Engineer: The target is the NYN domain-containing protein from Ignavibacteriota, and a minibinder is being designed against it.
Target sequence: MKHYLIDGNNLLHKMKDLKSVQKENPQESREKLAHRLDRFFLNKKVKATLHFDGFPQEAIKTLKVKILYSESKTADDEIRLQIDRTKNPKTLIIVSSDRRIYEYAKVNSAEYLKAEDFVQEMKKLNKKSEEEERIKSIDDEAIKKLFGVDE
Starting binder sequence: NELEDYRRRRRRFERARRGWQQLIRENEQEDPEHARFYRRALRLNERKFRRFEREEERFLRREGYLQ

In silico complex, binder last:
Amino acid sequence: MKHYLIDGNNLLHKMKDLKSVQKENPQESREKLAHRLDRFFLNKKVKATLHFDGFPQEAIKTLKVKILYSESKTADDEIRLQIDRTKNPKTLIIVSSDRRIYEYAKVNSAEYLKAEDFVQEMKKLNKKSEEEERIKSIDDEAIKKLFGVDE
Amino acid sequence: NELEDYRRRRRRFERARRGWQQLIRENEQEDPEHARFYRRALRLNERKFRRFEREEERFLRREGYLQ
Repeated sequence: MKHYLIDGNNLLHKMKDLKSVQKENPQESREKLAHRLDRFFLNKKVKATLHFDGFPQEAIKTLKVKILYSESKTADDEIRLQIDRTKNPKTLIIVSSDRRIYEYAKVNSAEYLKAEDFVQEMKKLNKKSEEEERIKSIDDEAIKKLFGVDE
Repeated sequence: NELEDYRRRRRRFERARRGWQQLIRENEQEDPEHARFYRRALRLNERKFRRFEREEERFLRREGYLQ
């Protein structure tokens, strides 16, 4: 089973709308990224871990994506540790455009995907996923009104 | 198979060593900051490799492959 290790801060910098939010509201930028990744991975038969620098502020609820905070270390350090510990690095896909990170993955026989390329993949599938979620939301709201869940 | 597992781990350390050495050579003149990072990575790989070699030797002696 493939396991994505995602350099969250690096990926945020490659997403224009989230990069601008990060300056004013770091928690909101983390939440938006995590939820977009959660939608992207929800129906994929893979593992996904989102690495952030620093400490958590508020918990971010996700269904599929695991979130890790580096706290006193860096996300780079945690990703390198995961690469070092794995028995089968060929199952890891490292998402980062930080040269130190993707070259570390490459030297250790892990797969890597630059953040820009991953953003393009998300854009293609997010269009499809957003359409599917709009259809599902319509059905869910109809059920709630029928049974009075919101009331 | 424990023996094949040790052989795989050895190849991984040796491949990583060559990879770091090449990155150092490619960058030491033009990008010394990255070359410094690669040297730290090489030192770490070599430290782990020496620890692995001791573990491998203990296994081989225990299983009768070495005296």
Every structure and every outcome discussed here is a computed prediction, not a laboratory measurement.

Engineer: The starting design is the first template. What happens with N27F/L44F, one replacement on each of the binder's helices?

Analyst: The variant ranks lower than the template. In the template, N27 on helix 1 hydrogen-bonds to the target's R99, while L44 on helix 2 only grazes the target's Y104. With both phenylalanines in place, the prediction doesn't settle on a binding pose, so there are no new contacts to read. Phenylalanine can't replace the hydrogen bond N27 makes, which probably hurts, but the share owed to L44F is unknown. The template stays as it was.

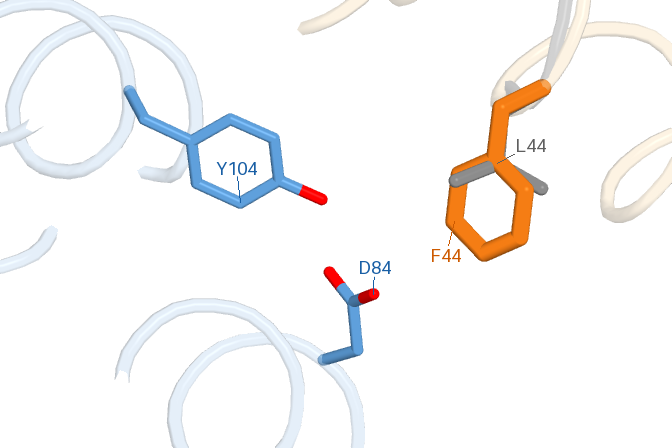
Close-up of L44F laid onto the template's pose, with the old side chain in gray, the new one in orange and the target's D84 and Y104 in blue. These views use one predicted model apiece and draw its polar contacts as dashes; only those that persist from model to model count as bonds in the text.

Engineer: Next is A16P/F37A, again on the starting design. A16 is in the middle of helix 1 and F37 is on helix 2.

Analyst: This one is predicted to destabilize the complex by a large margin. A16 lies lightly against the target's V107 and N108, and F37 stacks its ring over the target's R80 and R100. Afterwards no reliable pose remains. Proline tends to break a helix, and alanine is too small to cover two arginines, so either replacement could plausibly do the damage. The pair can't be separated, and the template is unchanged.

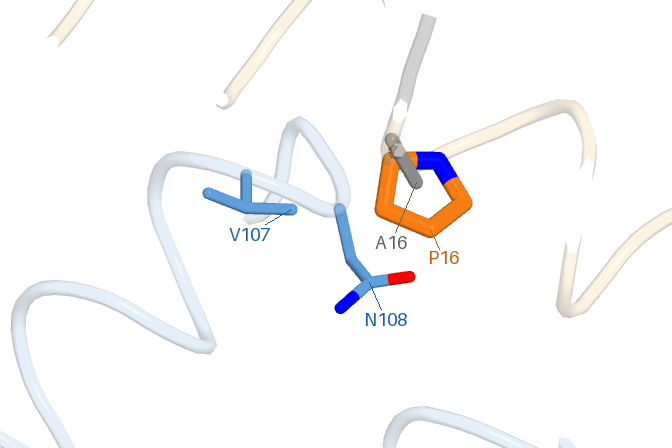
Close-up of A16P, with the target's V107 and N108.

Engineer: What about W20Y/F37E, which changes one aromatic residue on each helix?

Analyst: It is computed to be strongly unfavorable. W20, on helix 1, packs against the target's Y104 and V107, and F37 covers R80 and R100. The variant has no dependable pose. Glutamate does bring a negative charge towards two arginines, which looks sensible on paper, but it gives up the broad aromatic face. My inference is that charge alone doesn't make up for that lost surface here, though W20Y may share the blame. The starting design remains the template.

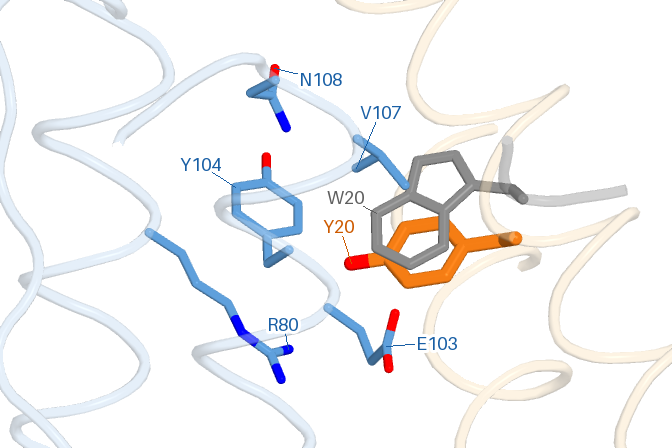
Close-up of W20Y, with the target's R80, E103, Y104, V107 and N108.

Engineer: Now W20I/L23K, two replacements about one turn apart on helix 1.

Analyst: The variant ranks far lower. Before the change, W20 sits on Y104 and V107 of the target, and L23 rests against the target's E103. Lysine at 23 could in principle pair with that glutamate, yet the prediction finds no settled pose in which to see it. Isoleucine is much smaller than tryptophan and has no ring, so a loss of packing at position 20 is a likely contributor. Neither change is tested alone, and the template stands.

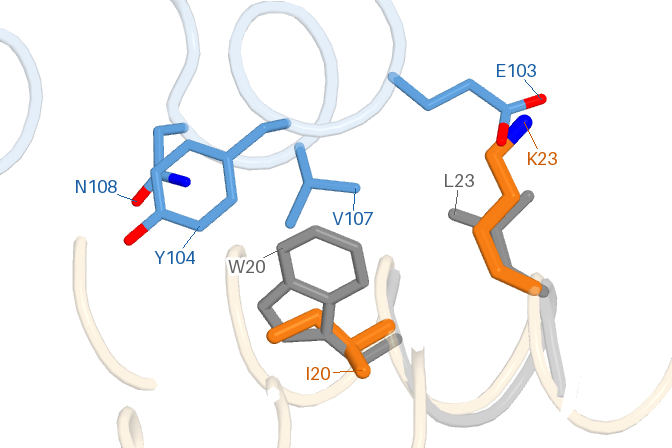
Close-up of W20I and L23K laid onto the template's pose, with the target's E103, Y104, V107 and N108.

Engineer: D31Y/L44W comes next. D31 is in the loop between the helices, and L44 is on helix 2.

Analyst: A large loss: the pair is predicted to destabilize the complex. D31 forms a salt bridge with the target's R99, and L44 has only slight contact with Y104. The pose is no longer resolved with the new residues. Tyrosine has no negative charge to offer R99, so the missing salt bridge is a reasonable partial explanation. Whether the bulky tryptophan at 44 also does harm can't be told. The template doesn't change.

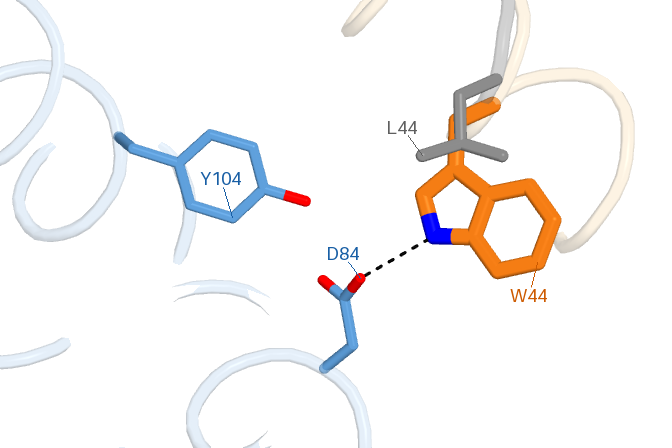
Close-up of L44W, with the target's D84 and Y104.

Engineer: And H34Q/F37M, both on helix 2?

Analyst: Computed to be unfavorable, and heavily so. H34 lies against the target's R99, with F37 over R80 and R100. The variant yields no trustworthy pose. Methionine is greasy and fairly long but not aromatic, and F37A and F37E also came out badly in their pairs. That pattern hints that the flat ring matters beside the arginines, although every one of those variants carried a second replacement. The starting design is still the template.

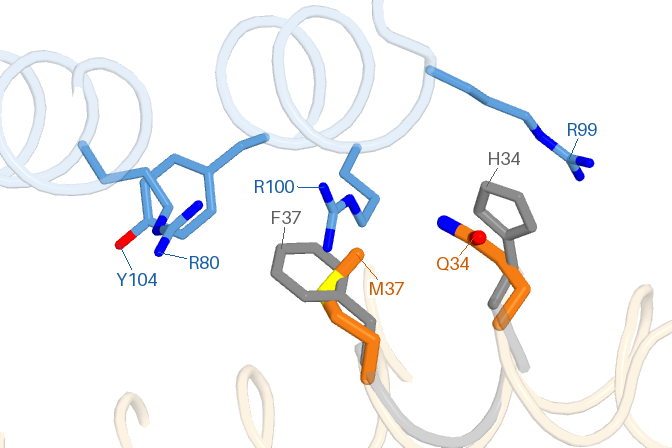
Close-up of H34Q and F37M laid onto the template's pose, with the target's R80, R99, R100 and Y104.

Engineer: Suppose position 34 becomes aromatic instead, in N27M/H34F.

Analyst: That variant ranks far lower as well. Both original residues attend to the same target residue: N27 hydrogen-bonds to R99, and H34 packs against it. The replacements leave the complex without a well-defined pose. Methionine and phenylalanine are both nonpolar, so a likely reason is that R99 loses polar company. The result doesn't say which position matters more, and the template is kept.

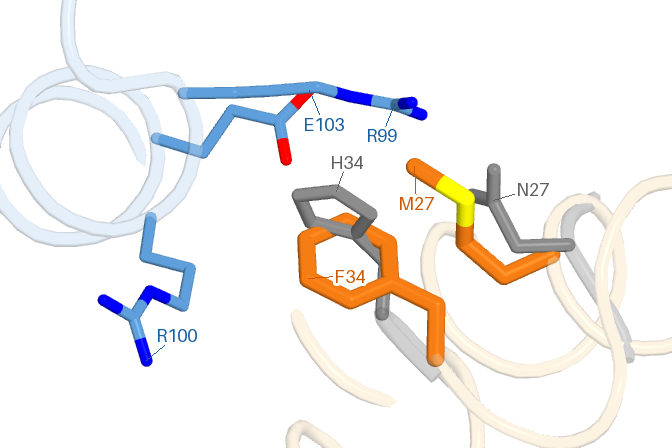
Close-up of N27M and H34F laid onto the template's pose, with the target's R99, R100 and E103.

Engineer: A16T/D31E looks gentler. One is a small residue on helix 1, and the other keeps its negative charge in the loop.

Analyst: Even so, it is predicted to destabilize the complex strongly. A16 makes light contact with V107 and N108 of the target, and D31 holds its salt bridge to R99. No firm pose survives. Threonine is bulkier than alanine and less at ease in a helix, which may disturb a close approach. Glutamate could still pair with R99, but its longer side chain may not suit the loop. The contacts can't decide between the two, and the template carries on unchanged.

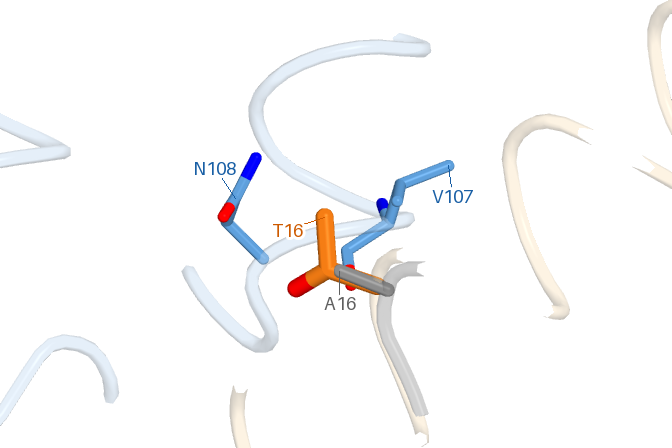
Close-up of A16T, with the target's V107 and N108.

Engineer: Now L44R/K48R, two arginines one turn apart on helix 2.

Analyst: This variant ranks far higher, and it becomes the new template. L44 had only a faint touch on the target's Y104; R44 forms a salt bridge with the target's D84 and a hydrogen bond to Y104. K48 already had a salt bridge with D84. R48 keeps it, packs against the same residue and adds a hydrogen bond to its backbone. A likely reason is charge: two arginines now surround an acidic residue that had a single lysine. The replacements came together, so their separate shares are unknown.

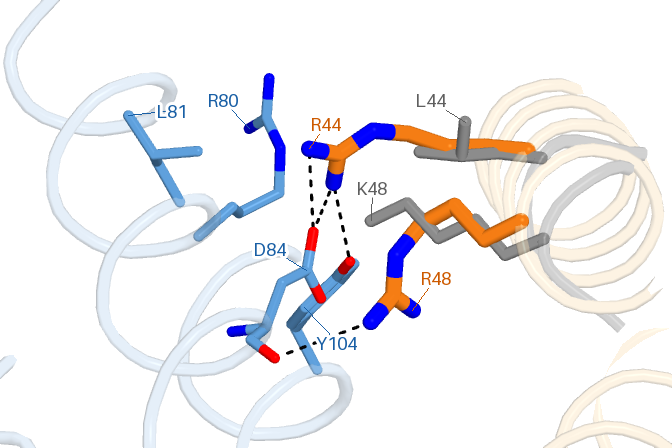
Close-up of L44R and K48R, with the target's R80, L81, D84 and Y104.

Engineer: With R44 and R48 now in the template, what does R12Y/A16G do on helix 1?

Analyst: It is computed to be far less favorable than the new template. R12 hydrogen-bonds to the backbone of the target's I83 and T86 and packs on P89. Y12 still packs on P89 and reaches N108 with both packing and a hydrogen bond, but the backbone bonds are gone. G16 keeps only a light touch on V107. Losing the arginine's hold on the backbone probably costs more than the N108 contact returns, with A16G as a possible second cause. R44 and R48 stay, and nothing is added.

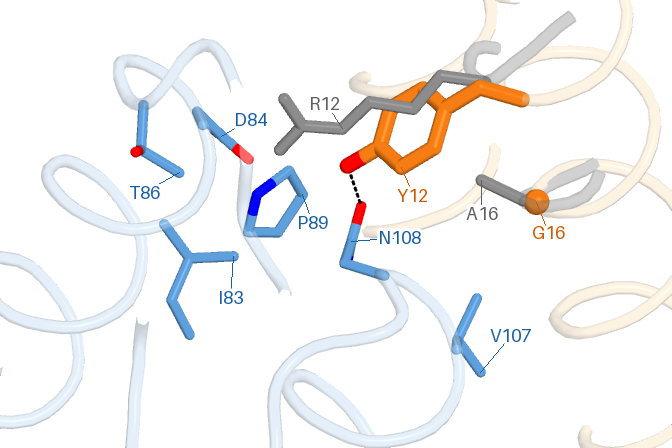
Close-up of R12Y and A16G, with the target's I83, D84, T86, P89, V107 and N108.

Engineer: Then A16G/A41S, with R12 left alone?

Analyst: The variant ranks lower, by a plain margin. G16 gives up A16's slight contact with N108 but still brushes V107. S41, on helix 2, touches Y104 as lightly as A41 did. R12 even gains a hydrogen bond to N108. The contacts therefore don't show an obvious loss. Glycine makes a helix more flexible, which could explain the drop without a visible change at the interface, but A41S isn't ruled out. The template is the same as before.

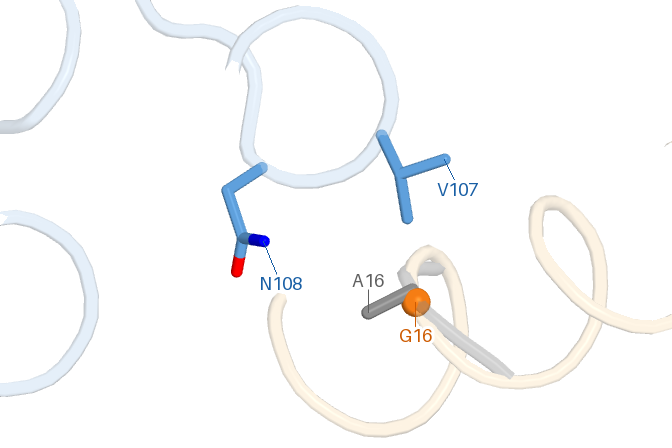
Close-up of A16G, with the target's V107 and N108.

Engineer: Here is A16G again, now paired with Q21R, also on helix 1.

Analyst: Again it is predicted to destabilize the complex, plainly but not drastically. G16 behaves as in the previous variant, and R12 picks up the same hydrogen bond to N108. Position 21 has no lasting contact with the target as either glutamine or arginine. A16G has now come out behind with three different partners, so it is a reasonable suspect, though it has never been tried alone. The template holds.

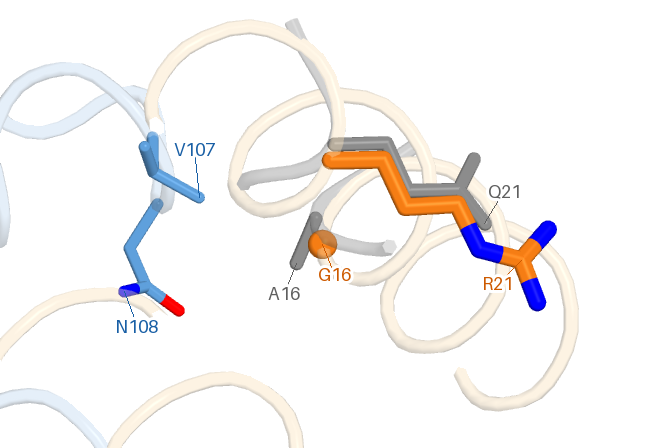
Close-up of A16G and Q21R, with the target's V107 and N108.

Engineer: What about R12Q/N27E, near the two ends of the helix 1 contact surface?

Analyst: It ranks far lower. Q12 loses everything R12 had: the hydrogen bonds to the backbone of I83 and T86, and the packing on P89. E27 has no steady contact in place of N27's hydrogen bond to R99. The whole pose shifts, and the binder's Y38 stops packing on the target's E103. Glutamine is shorter than arginine and uncharged, so it probably can't span the same gap. Because the pose moves, the two effects can't be untangled. The template is retained.

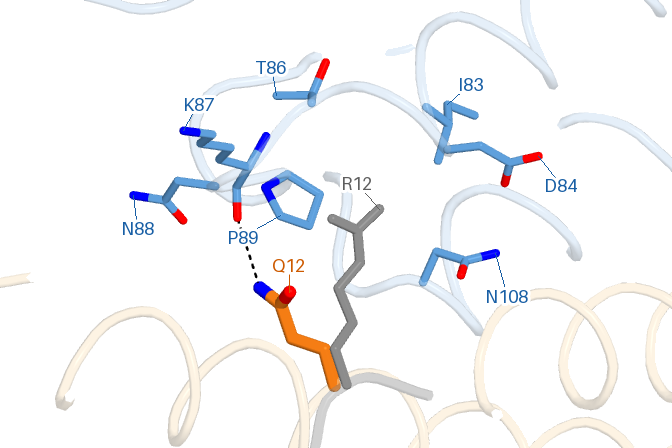
Close-up of R12Q, with the target's I83, D84, T86, K87, N88, P89 and N108.

Engineer: R40E/A41S puts two neighboring replacements on helix 2.

Analyst: This pair is computed to be favorable, a clear gain, and both replacements join R44 and R48 in the template. R40 sat close to the target's R100, positive beside positive. E40 makes no steady contact, but the like-charge clash is gone, and that relief is the likeliest reason for the gain. S41 now packs on Y104, where A41 only skimmed it. A41S was also part of a losing pair with A16G, so its own contribution remains open.

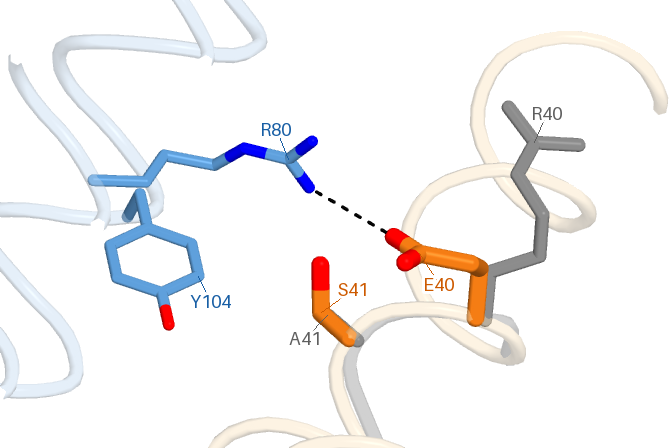
Close-up of R40E and A41S, with the target's R80 and Y104.

Engineer: On this updated template, how does F37L/E40I fare?

Analyst: The variant is predicted to destabilize the complex by a wide margin. L37 still packs on R100 but leaves R80, where F37 covered both. I40, like E40, has no lasting contact. Elsewhere, R48 loses its hydrogen bond to the backbone of D84. Leucine lacks the flat ring that suits arginine side chains, which fits the reduced coverage. E40I may add to the loss in a way the contacts don't reveal. The template keeps F37 and E40.

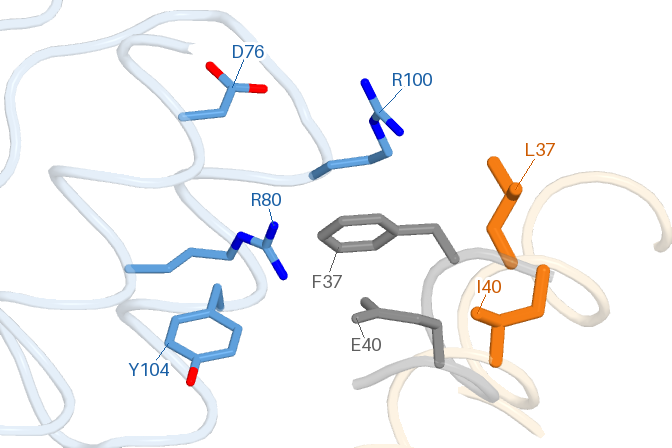
Close-up of F37L and E40I, with the target's D76, R80, R100 and Y104.

Engineer: F37L returns with a different partner in F37L/Y38D.

Analyst: It ranks lower, though not drastically. L37 again keeps R100 and loses R80. Y38 had hydrogen-bonded to R99 and packed on E103; D38 instead places a negative charge near that glutamate. W20 and H34 both take up new contacts with E103, yet the sum is still a loss. Repulsion between D38 and E103 is a plausible cause, alongside the thinner cover over R80. The template is not altered.

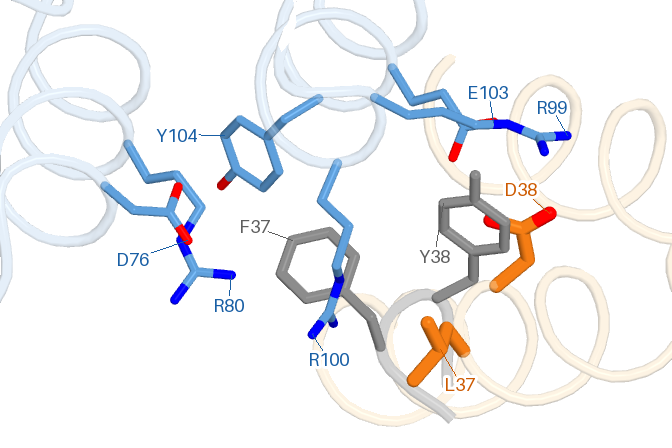
Close-up of F37L and Y38D, with the target's D76, R80, R99, R100, E103 and Y104.

Engineer: W20Y/F37Y keeps both positions aromatic. Does that help?

Analyst: No, it is computed to be strongly unfavorable. The contacts alone wouldn't suggest it. Y20 still packs on Y104 and V107 and adds a hydrogen bond to N108. Y37 still covers R80 and R100 and also reaches the target's D76, with packing and a hydrogen bond. The one visible loss is Y38's hydrogen bond to R99. Tyrosine is smaller than tryptophan, which may weaken the packing at 20, but that is tentative. The template keeps W20 and F37.

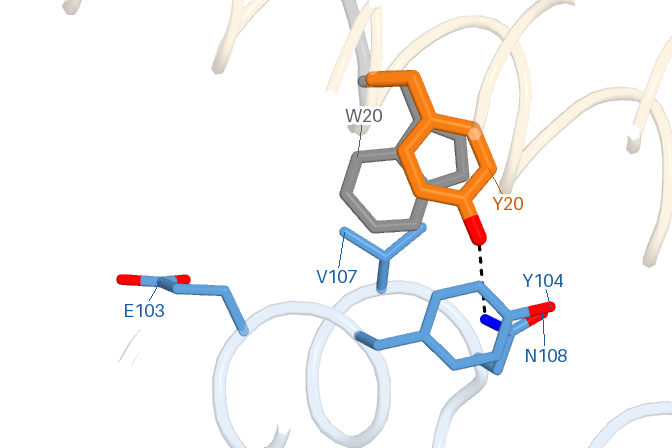
Close-up of W20Y, with the target's E103, Y104, V107 and N108.

Engineer: L23I/E33D makes two conservative replacements, one on each helix.

Analyst: The variant ranks lower, by a plain margin. L23 packs on E103, whereas I23 merely brushes E103 and V107. Position 33 has no steady contact before or after. Isoleucine is the same size as leucine but branches closer to the backbone, so the altered shape probably fits less well. E33D could still matter through the binder's own fold, which these contacts wouldn't show. The template is unchanged.

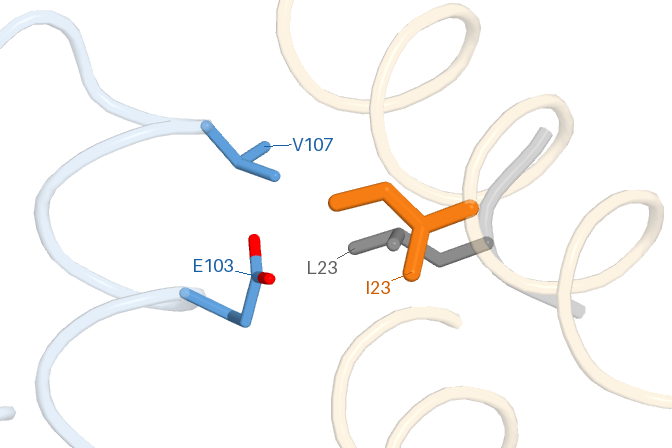
Close-up of L23I, with the target's E103 and V107.

Engineer: Finally, L23M/N27E on helix 1.

Analyst: It is predicted to destabilize the complex, again by a plain margin, even though several contacts look richer. M23 packs on both E103 and V107, E27 forms a salt bridge with R99, and H34 and Y38 each gain a hydrogen bond to E103. Against that, F37 no longer packs on R80. That lost cover may matter, but the contacts don't fully account for the result. The template therefore ends as the best design overall: the starting sequence with R40E, A41S, L44R and K48R. It ranks far higher than the start, and its modelled interface is confident.

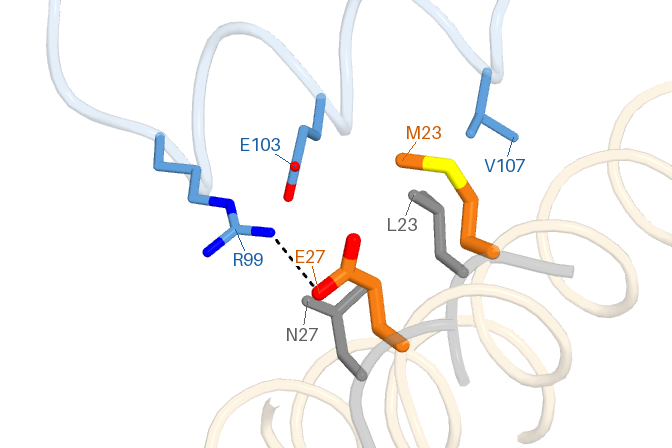
Close-up of L23M and N27E, with the target's R99, E103 and V107.

Engineer: What is the full sequence of that best design?

Analyst: It differs from the start only at those four positions, all on helix 2.
Final binder sequence: NELEDYRRRRRRFERARRGWQQLIRENEQEDPEHARFYRESLRRNERRFRRFEREEERFLRREGYLQ

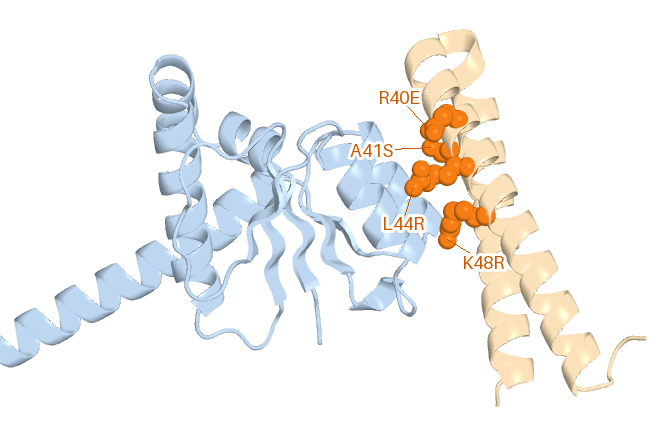
The whole final complex, with the target in pale blue, the binder in pale orange and the side chains that differ from the start as orange spheres.

Engineer: So what does this target want from a binder?

Analyst: The predictions favor matching its charges first. The target's D84 is best met by arginines at 44 and 48, the pair behind the largest gain. Around R99 they favor keeping N27, D31 and H34, a polar and acidic group, though a glutamate at 27 or 31 brought no improvement in the pairs tried. Near R100, a positive charge at 40 is best avoided; glutamate there came with a gain, shared with S41.

Engineer: And the packing positions?

Analyst: Position 37 favors phenylalanine over R80 and R100. Alanine, glutamate, methionine, leucine and tyrosine all sat in losing pairs. Position 20 favors tryptophan against Y104 and V107, and position 23 favors leucine beside E103. Y38 serves both R99 and E103, and an acid there faces E103's like charge. R12 should stay a long, charged side chain that can reach the backbone of I83 and T86. At 16, small alanine is the safest choice, since proline, threonine and glycine all came with losses. Most of these lessons rest on paired replacements, so they are leanings rather than proofs. The last few variants also carry a caution: an extra hydrogen bond or salt bridge doesn't guarantee a better predicted complex.